# Design review: a minibinder against a DUF2240 family protein

Target, a DUF2240 family protein from Methanomassiliicoccales: MTDEYTICAAAFFRNKGKSVITDTEFLMVISMDLHWMPYGKAKALLEQMISRNVLVRNGEYLKPSFEISDIEVPVAYRPSDAFISSLSQKTESVPAKPAPAGDDLLPSMIAEAVKMGMEKRDFISESNSISKRLDIDMLAAALIVLRDKGADIAPYTDRVYQTVISK

Starting binder, 86 residues: GEEDEEEEDEDEREMFKAFKKEYQAYIINILAEEQYLKKALAGAGGEEAAKALKKLRKKMDESILKRLEIFSKYYDRYEERRARAQ

Modelled complex:
């Protein structure tokens, strides 16, 4: 009996016309484009496909472990309600590394920008601009500004990460 | 019922919070990887680090922009549904 995870994956990749995909695109397409299931179920589906070796991770991309054309997929395929109900709905965020909380994080980043020849006012303005353009937290945007100026951002990356994922 | 509609809005809001956290984490991690490779340029594996850095920078530009485009597309559809439900 062909595993429904394999049928589901084959249907997905045939629908997209692709042989590789990122986690983000897989989850968004399943939940928002195809409307097969809510995001939490889509995340559970992805986790199961990886653990069952239906999808294989290669860097930040996923690809099927099998030949898509070998799988018979019903016309207008949609996962059954029973299949969707069987998926464990776990909210699993990006793994968090323990890191010291920085209580002077933004002041330290401002000081680094000043060392790089950037006025405090310009650093904050540029950070705010990037925050709006990329729709990311101000601290993540500040990291990009420092990187673009050539600063060593290593002292800040873990603290910014922890601050952003805890919000 | 009205409670059911509020729960669906909360589920979608939590979904977008999770997506936003995920792609921000991706951005921060790829910047950290870039910094590591930049420091490795001076070391014994400098040629390999330079090749990896060039590939990472190309991937970074494409990947960040693609993820942001995906989030914007879905967020606009979410906001339209939310506005109609009100």
């Amino acid at each position: 009996m062909t595993d429904e995870y394999t049928i589901c994956a084959a249907a997905f990749f045939r629908n997209k016309g692709k042989s590789v995909i990122t986690d983000t695109e897989f989850l968004m397409v399943i939940s928002m484009d195809l409307h097969w299931m809510p995001y939490g179920k889509a995340k559970a589906l992805l986790e199961q496909m990886i653990s069952r070796n239906v999808l294989v991770r290669n860097g930040e991309y996923l690809k099927p472990s099998f030949e898509i054309s070998d799988i018979e997929v019903p016309v207008a395929y949609r996962p059954s309600d029973a299949f969707i109900s069987s998926l464990s709905q776990k909210t699993e965020s990006v793994p968090a590394k323990p890191a010291p909380a920085g209580d002077d994080l933004l002041p330290s980043m401002i000081a680094e920008a000043v060392k790089m020849g950037m006025e405090k006012r310009d650093f904050i303005s540029e950070s705010n601009s990037i925050s709006k353009r990329l729709d990311i937290d101000m601290l993540a945007a500040a990291l990009i500004v420092l990187r673009d100026k050539g600063a060593d951002i290593a002292p800040y990356t873990d603290r910014v990460y922890q601050t952003v994922i805890s919000k | 019922g009205e409670e059911d509609e509020e729960e669906e809005d909360e589920d979608e809001r939590e979904m977008f919070k999770a997506f936003k956290k995920e792609y921000q984490a991706y951005i921060i991690n790829i910047l950290a990887e870039e910094q590591y490779l930049k420091k490795a340029l001076a070391g014994a594996g400098g040629e390999e680090a330079a090749k990896a850095l060039k590939k990472l920078r190309k991937k970074m530009d494409e990947s960040i922009l693609k993820r942001l485009e995906i989030f914007s597309k879905y967020y606009d559809r979410y906001e339209e549904r939310r506005a109609r439900a009100q």

The binder meets the target with two helices. Helix 1 lies along a largely hydrophobic patch formed by target Ile136, Ala140, Leu143, Thr157, Val160, Tyr161 and Val164, with the charged Asp135, Arg147 and Asp152 nearby. Helix 2 and the early part of helix 1 reach a second patch around target Met28, Met32, Asp33 and Tyr39.

All structures here are predicted, and every binding outcome is computed from them rather than measured. Each mutant changes binder residues in the running best, initially the starting design, and is compared with it.

## 1. Ala18Glu/Ile28Gln/Gln35Ile/Tyr74Glu

Ala18Glu/Ile28Gln/Gln35Ile/Tyr74Glu is expected to hurt badly. The mutant cannot be placed reliably, so only the old contacts offer clues. Binder Ile28 sits among target Ala140, Leu143, Thr157, Val160, Tyr161 and Val164, where a polar amide would probably be costly to bury. The other changes also replace interface residues, so the blame cannot be assigned to one.

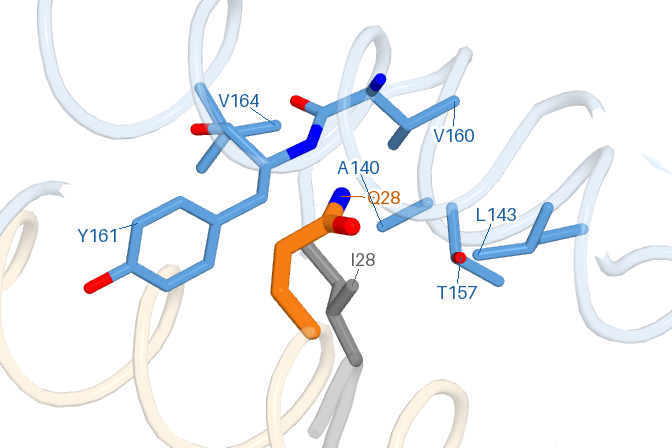
Ile28Gln laid onto the earlier pose, with the old side chain gray, the new one orange, and target Ala140, Leu143, Thr157, Val160, Tyr161 and Val164 blue. The close-ups each come from a single predicted structure, whose polar contacts are dashed; the discussion ignores those that don't recur across predictions.

## 2. Ala18Ser/Glu22Ile/Tyr74Met/Arg81Lys

Ala18Ser/Glu22Ile/Tyr74Met/Arg81Lys is a predicted loss. Binder Tyr74 rests against target Met28 and Met32 and hydrogen-bonds to Asp33, while binder Ala18 touches target Tyr39. Neither replacement holds a contact. The binder shifts, taking its Met15 and Phe16 off target Met32, and no single change can be tied to the result.

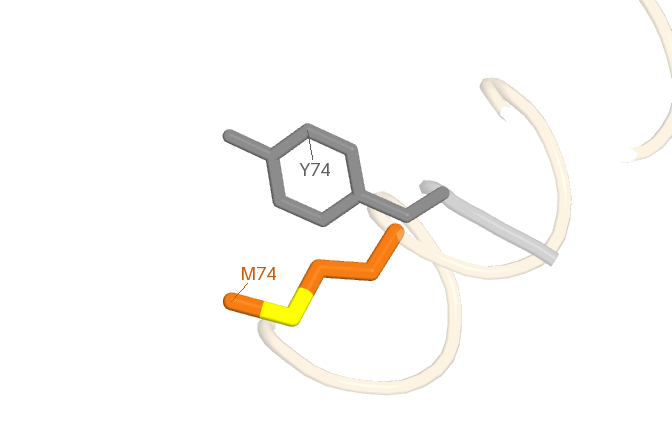
Tyr74Met, with the old binder laid onto the new pose and no target residue close enough to draw.

## 3. Ala32Thr

Ala32Thr is expected to reduce affinity. The helix 1 alanine fits against target Thr157, whereas threonine only grazes it despite being larger. A branched, polar side chain probably suits this spot less well, and threonine is also less favorable in a helix.

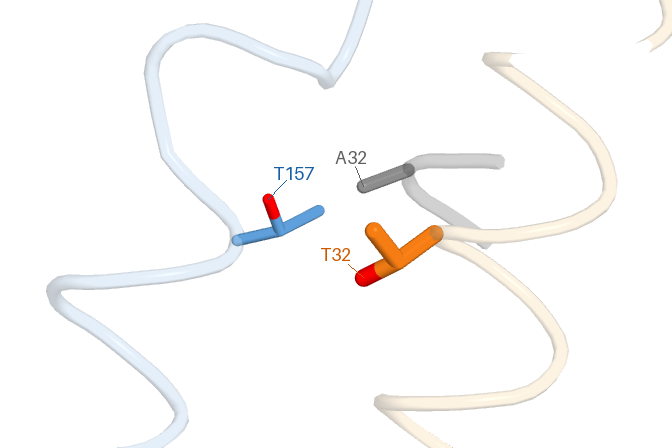
Ala32Thr beside target Thr157.

## 4. Ile28Gln/Ala32Met/Lys73Gly/Arg77Lys

A large predicted loss follows Ile28Gln/Ala32Met/Lys73Gly/Arg77Lys. No trustworthy complex emerges, as in the first mutant carrying Ile28Gln, which adds to the suspicion that the hydrophobic patch disfavors glutamine. Methionine might also crowd target Thr157, and glycine could loosen helix 2.

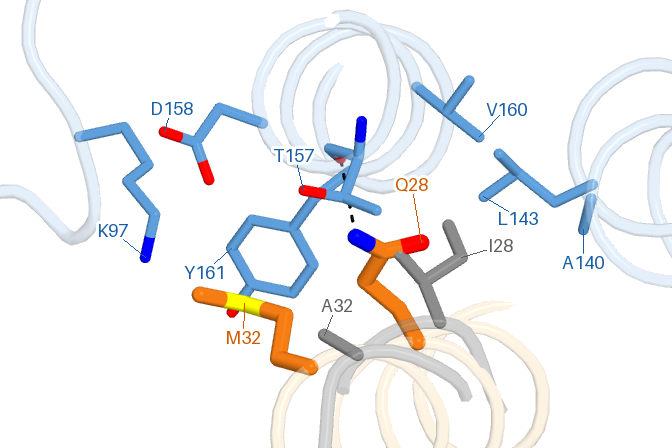
Ile28Gln and Ala32Met with target residues including Ala140, Leu143, Thr157, Val160 and Tyr161.

## 5. Arg77Gln

Arg77Gln leaves predicted affinity about the same. The helix 2 arginine forms a salt bridge with target Asp33, and glutamine makes no lasting contact. That bridge appears dispensable, as ion pairs exposed to water often are. The change is not kept.

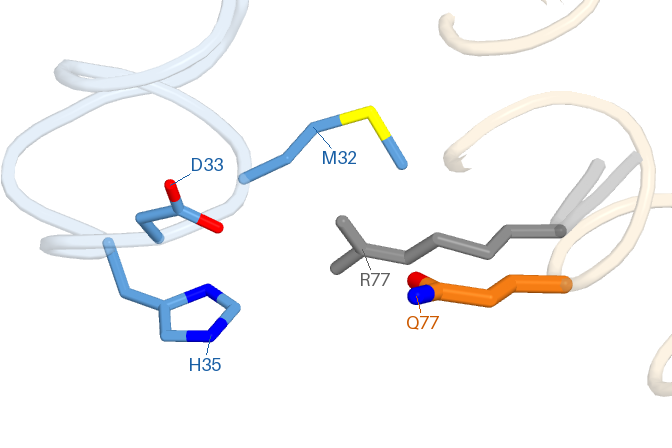
Arg77Gln near target Met32, Asp33 and His35.

## 6. Ile28Val/Asn29Tyr/Arg57Tyr/Arg77Val

Ile28Val/Asn29Tyr/Arg57Tyr/Arg77Val is expected to reduce affinity sharply. The binder's placement becomes uncertain. Valine may underfill the space that binder Ile28 occupies, and tyrosine may be too bulky where binder Asn29 meets target Tyr161. Removing the like-charge pairing of binder Arg57 with target Arg147 does not rescue the combination.

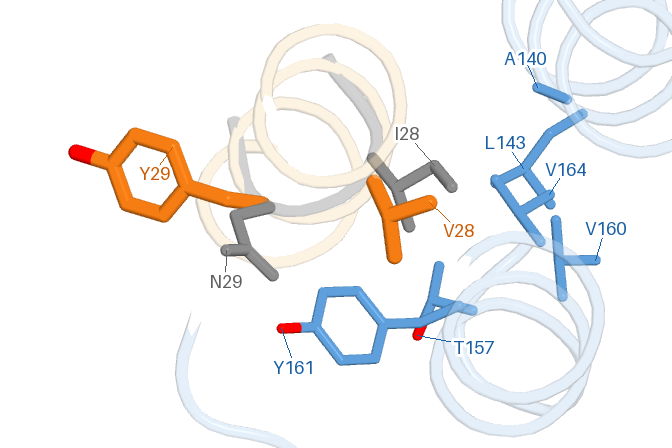
Ile28Val and Asn29Tyr laid onto the earlier pose, with target Ala140, Leu143, Thr157, Val160, Tyr161 and Val164.

## 7. Glu14Gln

Glu14Gln makes no appreciable difference to the prediction. Neither side chain engages the target steadily from this helix 1 position, so its charge probably matters little. The starting design remains the running best.

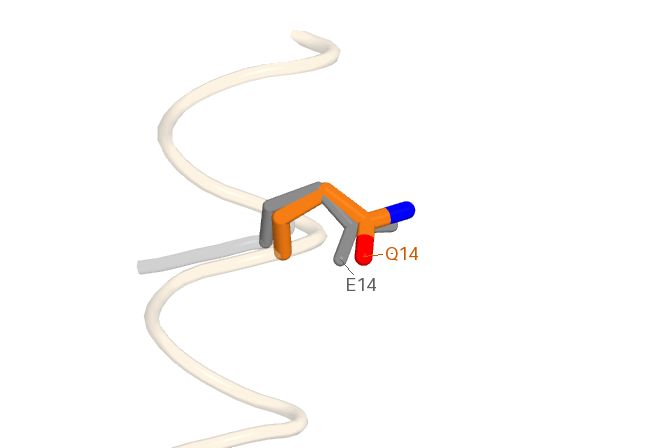
Glu14Gln, with the old binder laid onto the new pose and no target residue within drawing range.

## 8. Ser63Lys

Ser63Lys is expected to hurt. On helix 2, serine's hydrogen bond to target Glu60 gives way to a salt bridge with target Asp33. The binder moves, and its Met15 and Phe16 lose their packing. The new ion pair apparently does not repay the cost of this particular rearrangement.

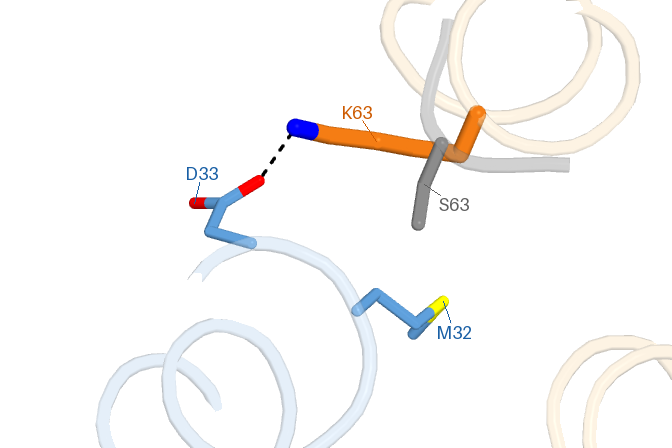
Ser63Lys near target Met32 and Asp33, with the old binder laid onto the new pose.

## 9. Gln24Asn/Tyr26Phe/Phe71Leu/Tyr74Phe

Gln24Asn/Tyr26Phe/Phe71Leu/Tyr74Phe is a predicted gain and becomes the running best. The shorter binder Asn24 keeps the hydrogen bond to the backbone of target Asp137 and the contacts with Ile136 and Val164, and now also packs against Asp137. Lacking a hydroxyl, binder Phe26 gives up target Glu60 and lies against Tyr39.

On helix 2, Phe74 leaves the interface, while Leu71 touches target Asp135 and binder Tyr75 hydrogen-bonds to it. In the shifted pose binder Leu31 gains target Ile144, although binder Met15 and Phe16 disengage. A closer fit around the hydrophobic patch may explain the gain, but the credit belongs to the changes as a group.

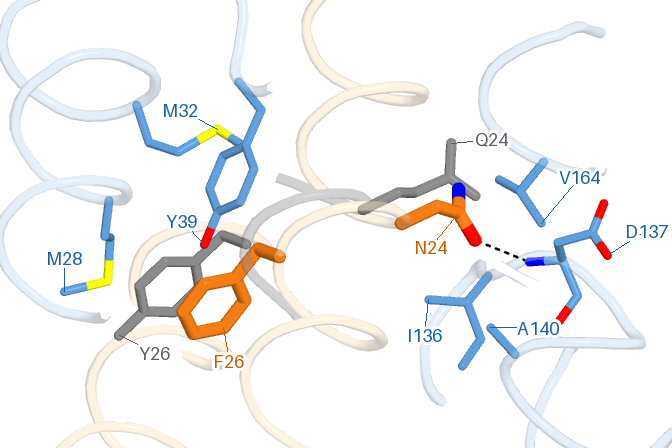
Gln24Asn and Tyr26Phe with target residues including Tyr39, Ile136, Asp137 and Val164, the old binder laid onto the new pose.

## 10. Arg67Ile

Arg67Ile brings a large predicted loss. In the running best, this helix 2 arginine leans on target Met32, and isoleucine finds no steady partner. The pose changes, breaking the hydrogen bond from binder Gln35 to target Asp152 and parting binder Leu71 from target Asp135. Arginine's long side chain may help hold this arrangement together.

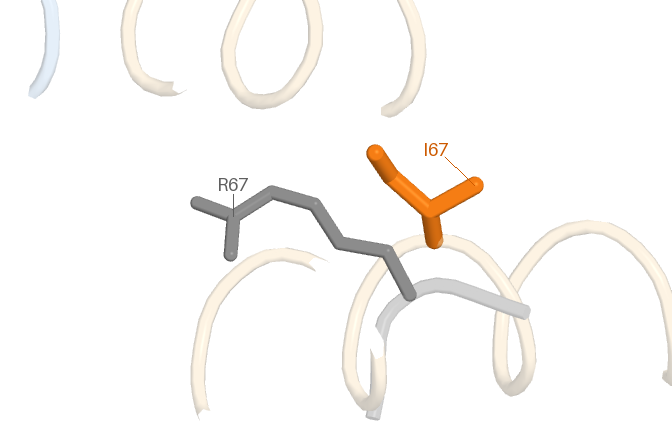
Arg67Ile, with the old binder laid onto the new pose and no target residue near enough to show.

## 11. Ala25Leu

With Ala25Leu, expected affinity is essentially unchanged. Alanine on helix 1 touches target Tyr161, and leucine extends to Val164 and Ile165 as the binder shifts. There seems to be room for a larger hydrophobic group, but the extra contact brings no clear benefit, and alanine stays.

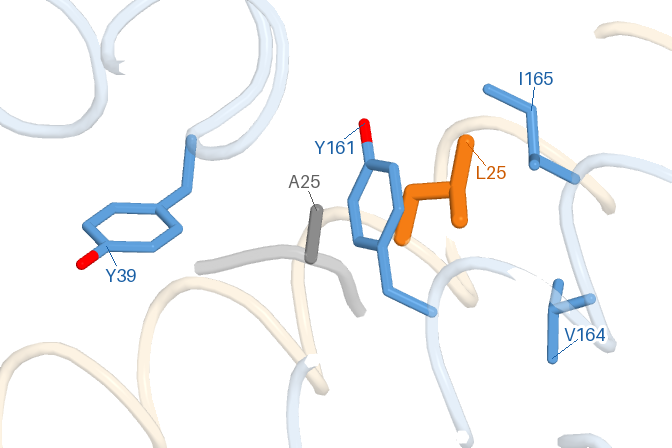
Ala25Leu among target Tyr39, Tyr161, Val164 and Ile165.

## 12. Tyr23Leu/Ala25Leu/Glu48Lys/Lys59Glu

Tyr23Leu/Ala25Leu/Glu48Lys/Lys59Glu is expected to hurt severely. Binder Tyr23 hydrogen-bonds to the backbone of target Leu134 and packs against Leu134 and Ile136, whereas leucine retains only Ile136. Ala25Leu is neutral alone, and binder positions 48 and 59 have no lasting target contact before or after. Tyr23Leu is therefore the likeliest cause, though the charge reversals could act indirectly.

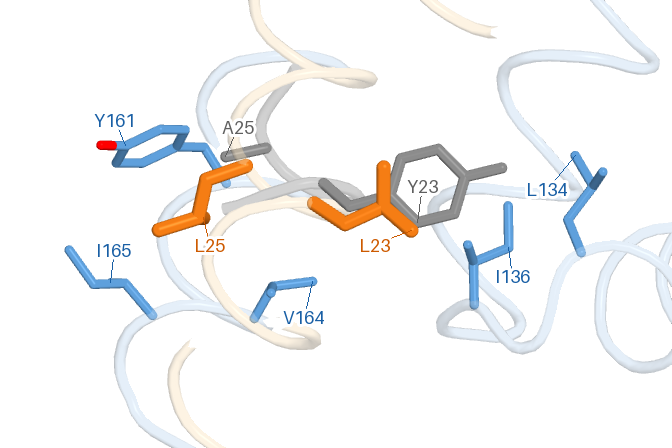
Ala25Leu and Tyr23Leu with target Leu134, Ile136, Tyr161, Val164 and Ile165, the old binder laid onto the new pose.

## 13. Met15Phe

Met15Phe is expected to enhance affinity and is carried forward. Neither residue holds a target contact at this helix 1 position, so direct packing does not explain the gain. The binder does settle differently: its Glu22 reaches target His35, and its Asn29 packs against target Ser31 and hydrogen-bonds to that residue's backbone. The benefit may come through this repositioning.

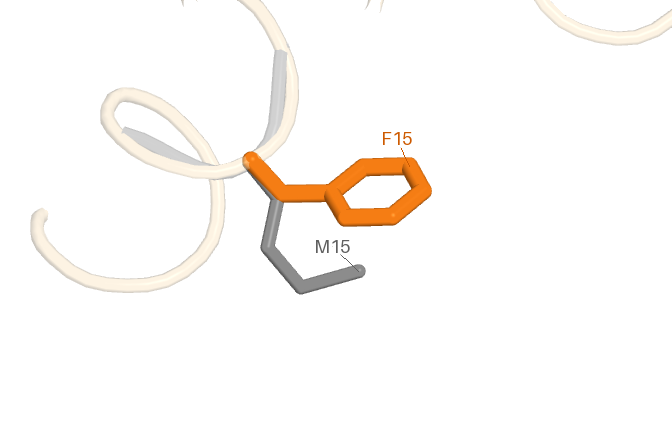
Met15Phe, with the old binder laid onto the new pose and no target residue close enough to appear.

## 14. Lys21Leu/Tyr23Phe/Asn24Tyr/Tyr36Leu

Lys21Leu/Tyr23Phe/Asn24Tyr/Tyr36Leu gives a steep predicted loss. No dependable pose is found. Binder Lys21 hydrogen-bonds to the target backbone at Ile165 and Lys167, binder Tyr23 at Leu134, and binder Asn24 at Asp137. Replacing all of these polar groups plausibly unmoors helix 1, and the loss of binder Tyr36's ring against target Tyr39 may contribute.

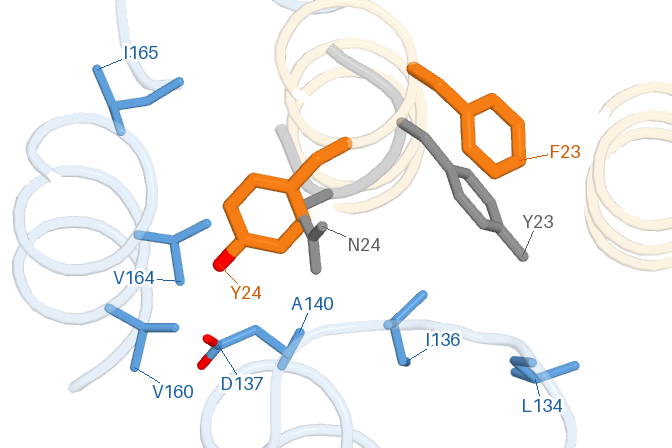
Asn24Tyr and Tyr23Phe laid onto the earlier pose, with target residues including Leu134, Ile136, Asp137 and Val164.

## 15. Tyr23Phe/Ala32Pro/Lys59Arg/Leu71Phe

Tyr23Phe/Ala32Pro/Lys59Arg/Leu71Phe is expected to reduce affinity greatly. The modelled complex is too uncertain to read. Proline probably distorts helix 1 where binder Ala32 meets target Tyr39 and Thr157, and binder Phe23 cannot make tyrosine's hydrogen bond. The helix 2 changes may matter too, since in the running best Lys59 pairs with target Asp33 and Leu71 touches target Asp135.

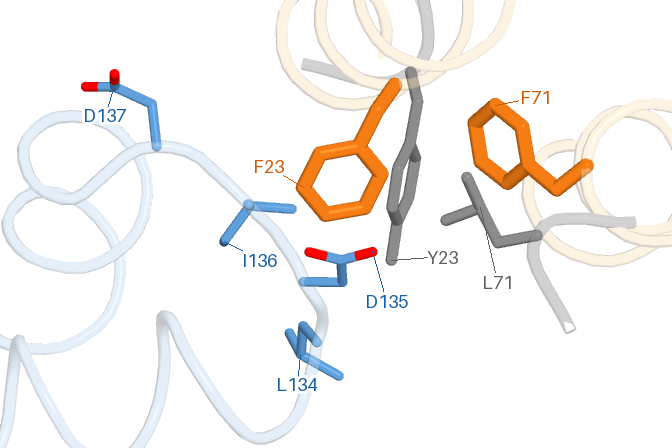
Tyr23Phe and Leu71Phe laid onto the earlier pose, with target Leu134, Asp135, Ile136 and Asp137.

## 16. Gln35Phe

Gln35Phe is a predicted loss. The helix 1 glutamine hydrogen-bonds to target Asp152 and lies against Asp152 and Ile153. Phenylalanine covers these and Ala154 but cannot form that bond, and the binder shifts, losing the bond from its Asn29 to target Ser31. A polar partner seems to suit this acidic spot better than added bulk.

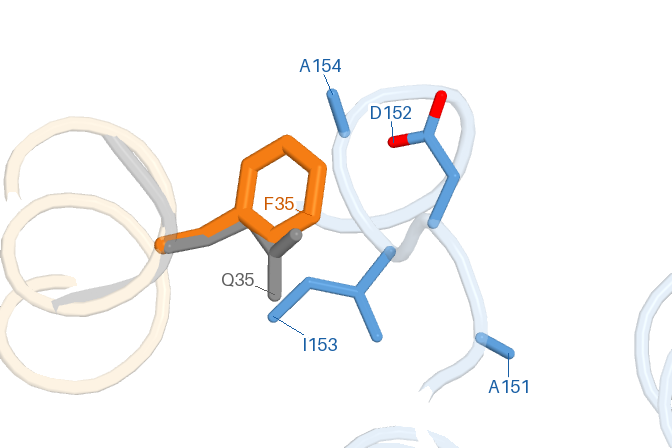
Gln35Phe beside target Ala151, Asp152, Ile153 and Ala154, with the old binder laid onto the new pose.

## 17. Tyr23Phe/Asn29Lys/Glu34Ile/Leu68Ala

A heavy predicted loss comes with Tyr23Phe/Asn29Lys/Glu34Ile/Leu68Ala. The binder has no convincing placement. In the running best, its Asn29 hydrogen-bonds to the backbone of target Ser31 and Tyr39 in a niche that lysine may not fit. The mutant also removes the binder's Tyr23 hydroxyl, its Glu34 salt bridge to target Arg147, and its Leu68 side chain against target Leu134. Any of these could contribute.

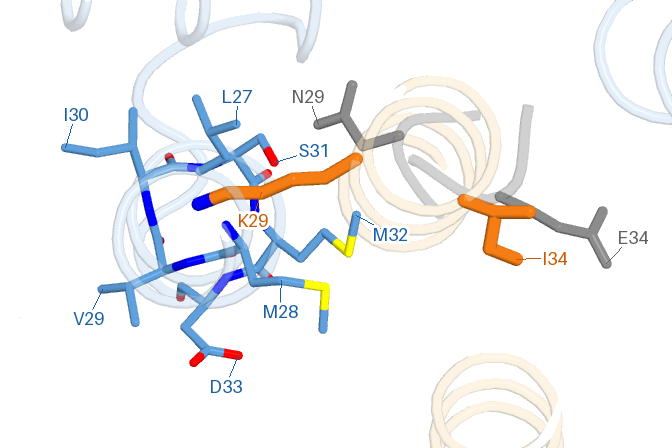
Asn29Lys and Glu34Ile with target residues Leu27 through Asp33.

## 18. Glu7Gln

Glu7Gln is predicted to be neutral. This position near the start of helix 1 has no persistent target contact as either an acid or an amide. The running best stands.

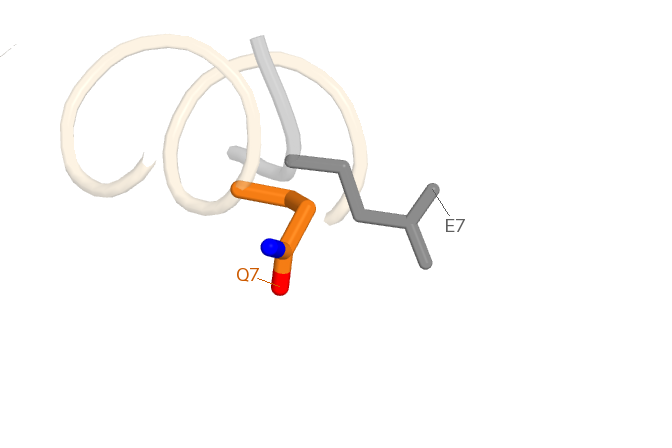
Glu7Gln, with no target residue near enough to draw.

## The best design

The best design is mutant 13, which carries Met15Phe/Gln24Asn/Tyr26Phe/Phe71Leu/Tyr74Phe. It represents a large predicted gain over the start, and its interface is modelled with confidence.

Final sequence: GEEDEEEEDEDEREFFKAFKKEYNAFIINILAEEQYLKKALAGAGGEEAAKALKKLRKKMDESILKRLEILSKFYDRYEERRARAQ

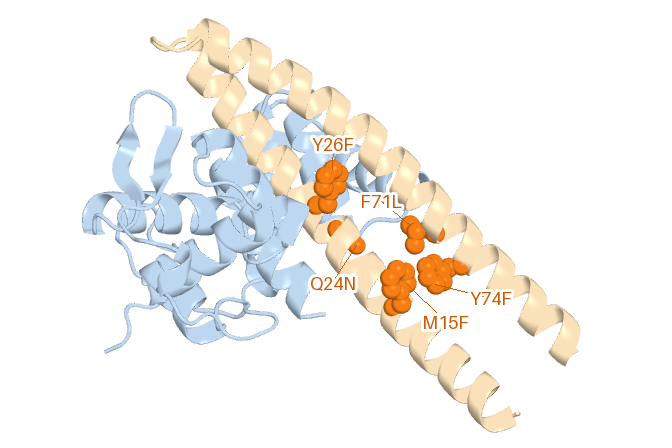
The final complex, with the target pale blue, the binder pale orange and the side chains that differ from the start as orange spheres.

## What this target wants

The predictions favor a helix that sets hydrophobic side chains, binder Ile28 and Leu31, onto the patch around target Leu143, with a small Ala32 beside them. Around this core they favor polar groups that reach the target backbone: binder Lys21, Tyr23, Asn24 and Asn29. Of these positions only 32 is tested alone, so the case for the others rests on contacts and combined changes.

At the edges, the preferred design pairs binder Gln35 and Lys39 with target Asp152, binder Glu34 with target Arg147, and binder Lys20, Leu71 and Tyr75 with target Asp135. The predictions also favor binder Phe15 and Arg67, although neither steadily touches the target in the final model.

They argue against threonine at binder position 32, phenylalanine at 35 and isoleucine at 67. Less directly, they discourage a polar or smaller residue at 28, proline within helix 1, and removal of the Tyr23 hydroxyl. Binder positions 7, 14, 25 and 77 tolerate the single changes tried. Extra contact alone is a poor guide, and the better prospect is to keep the hydrophobic core filled and its surrounding hydrogen bonds intact.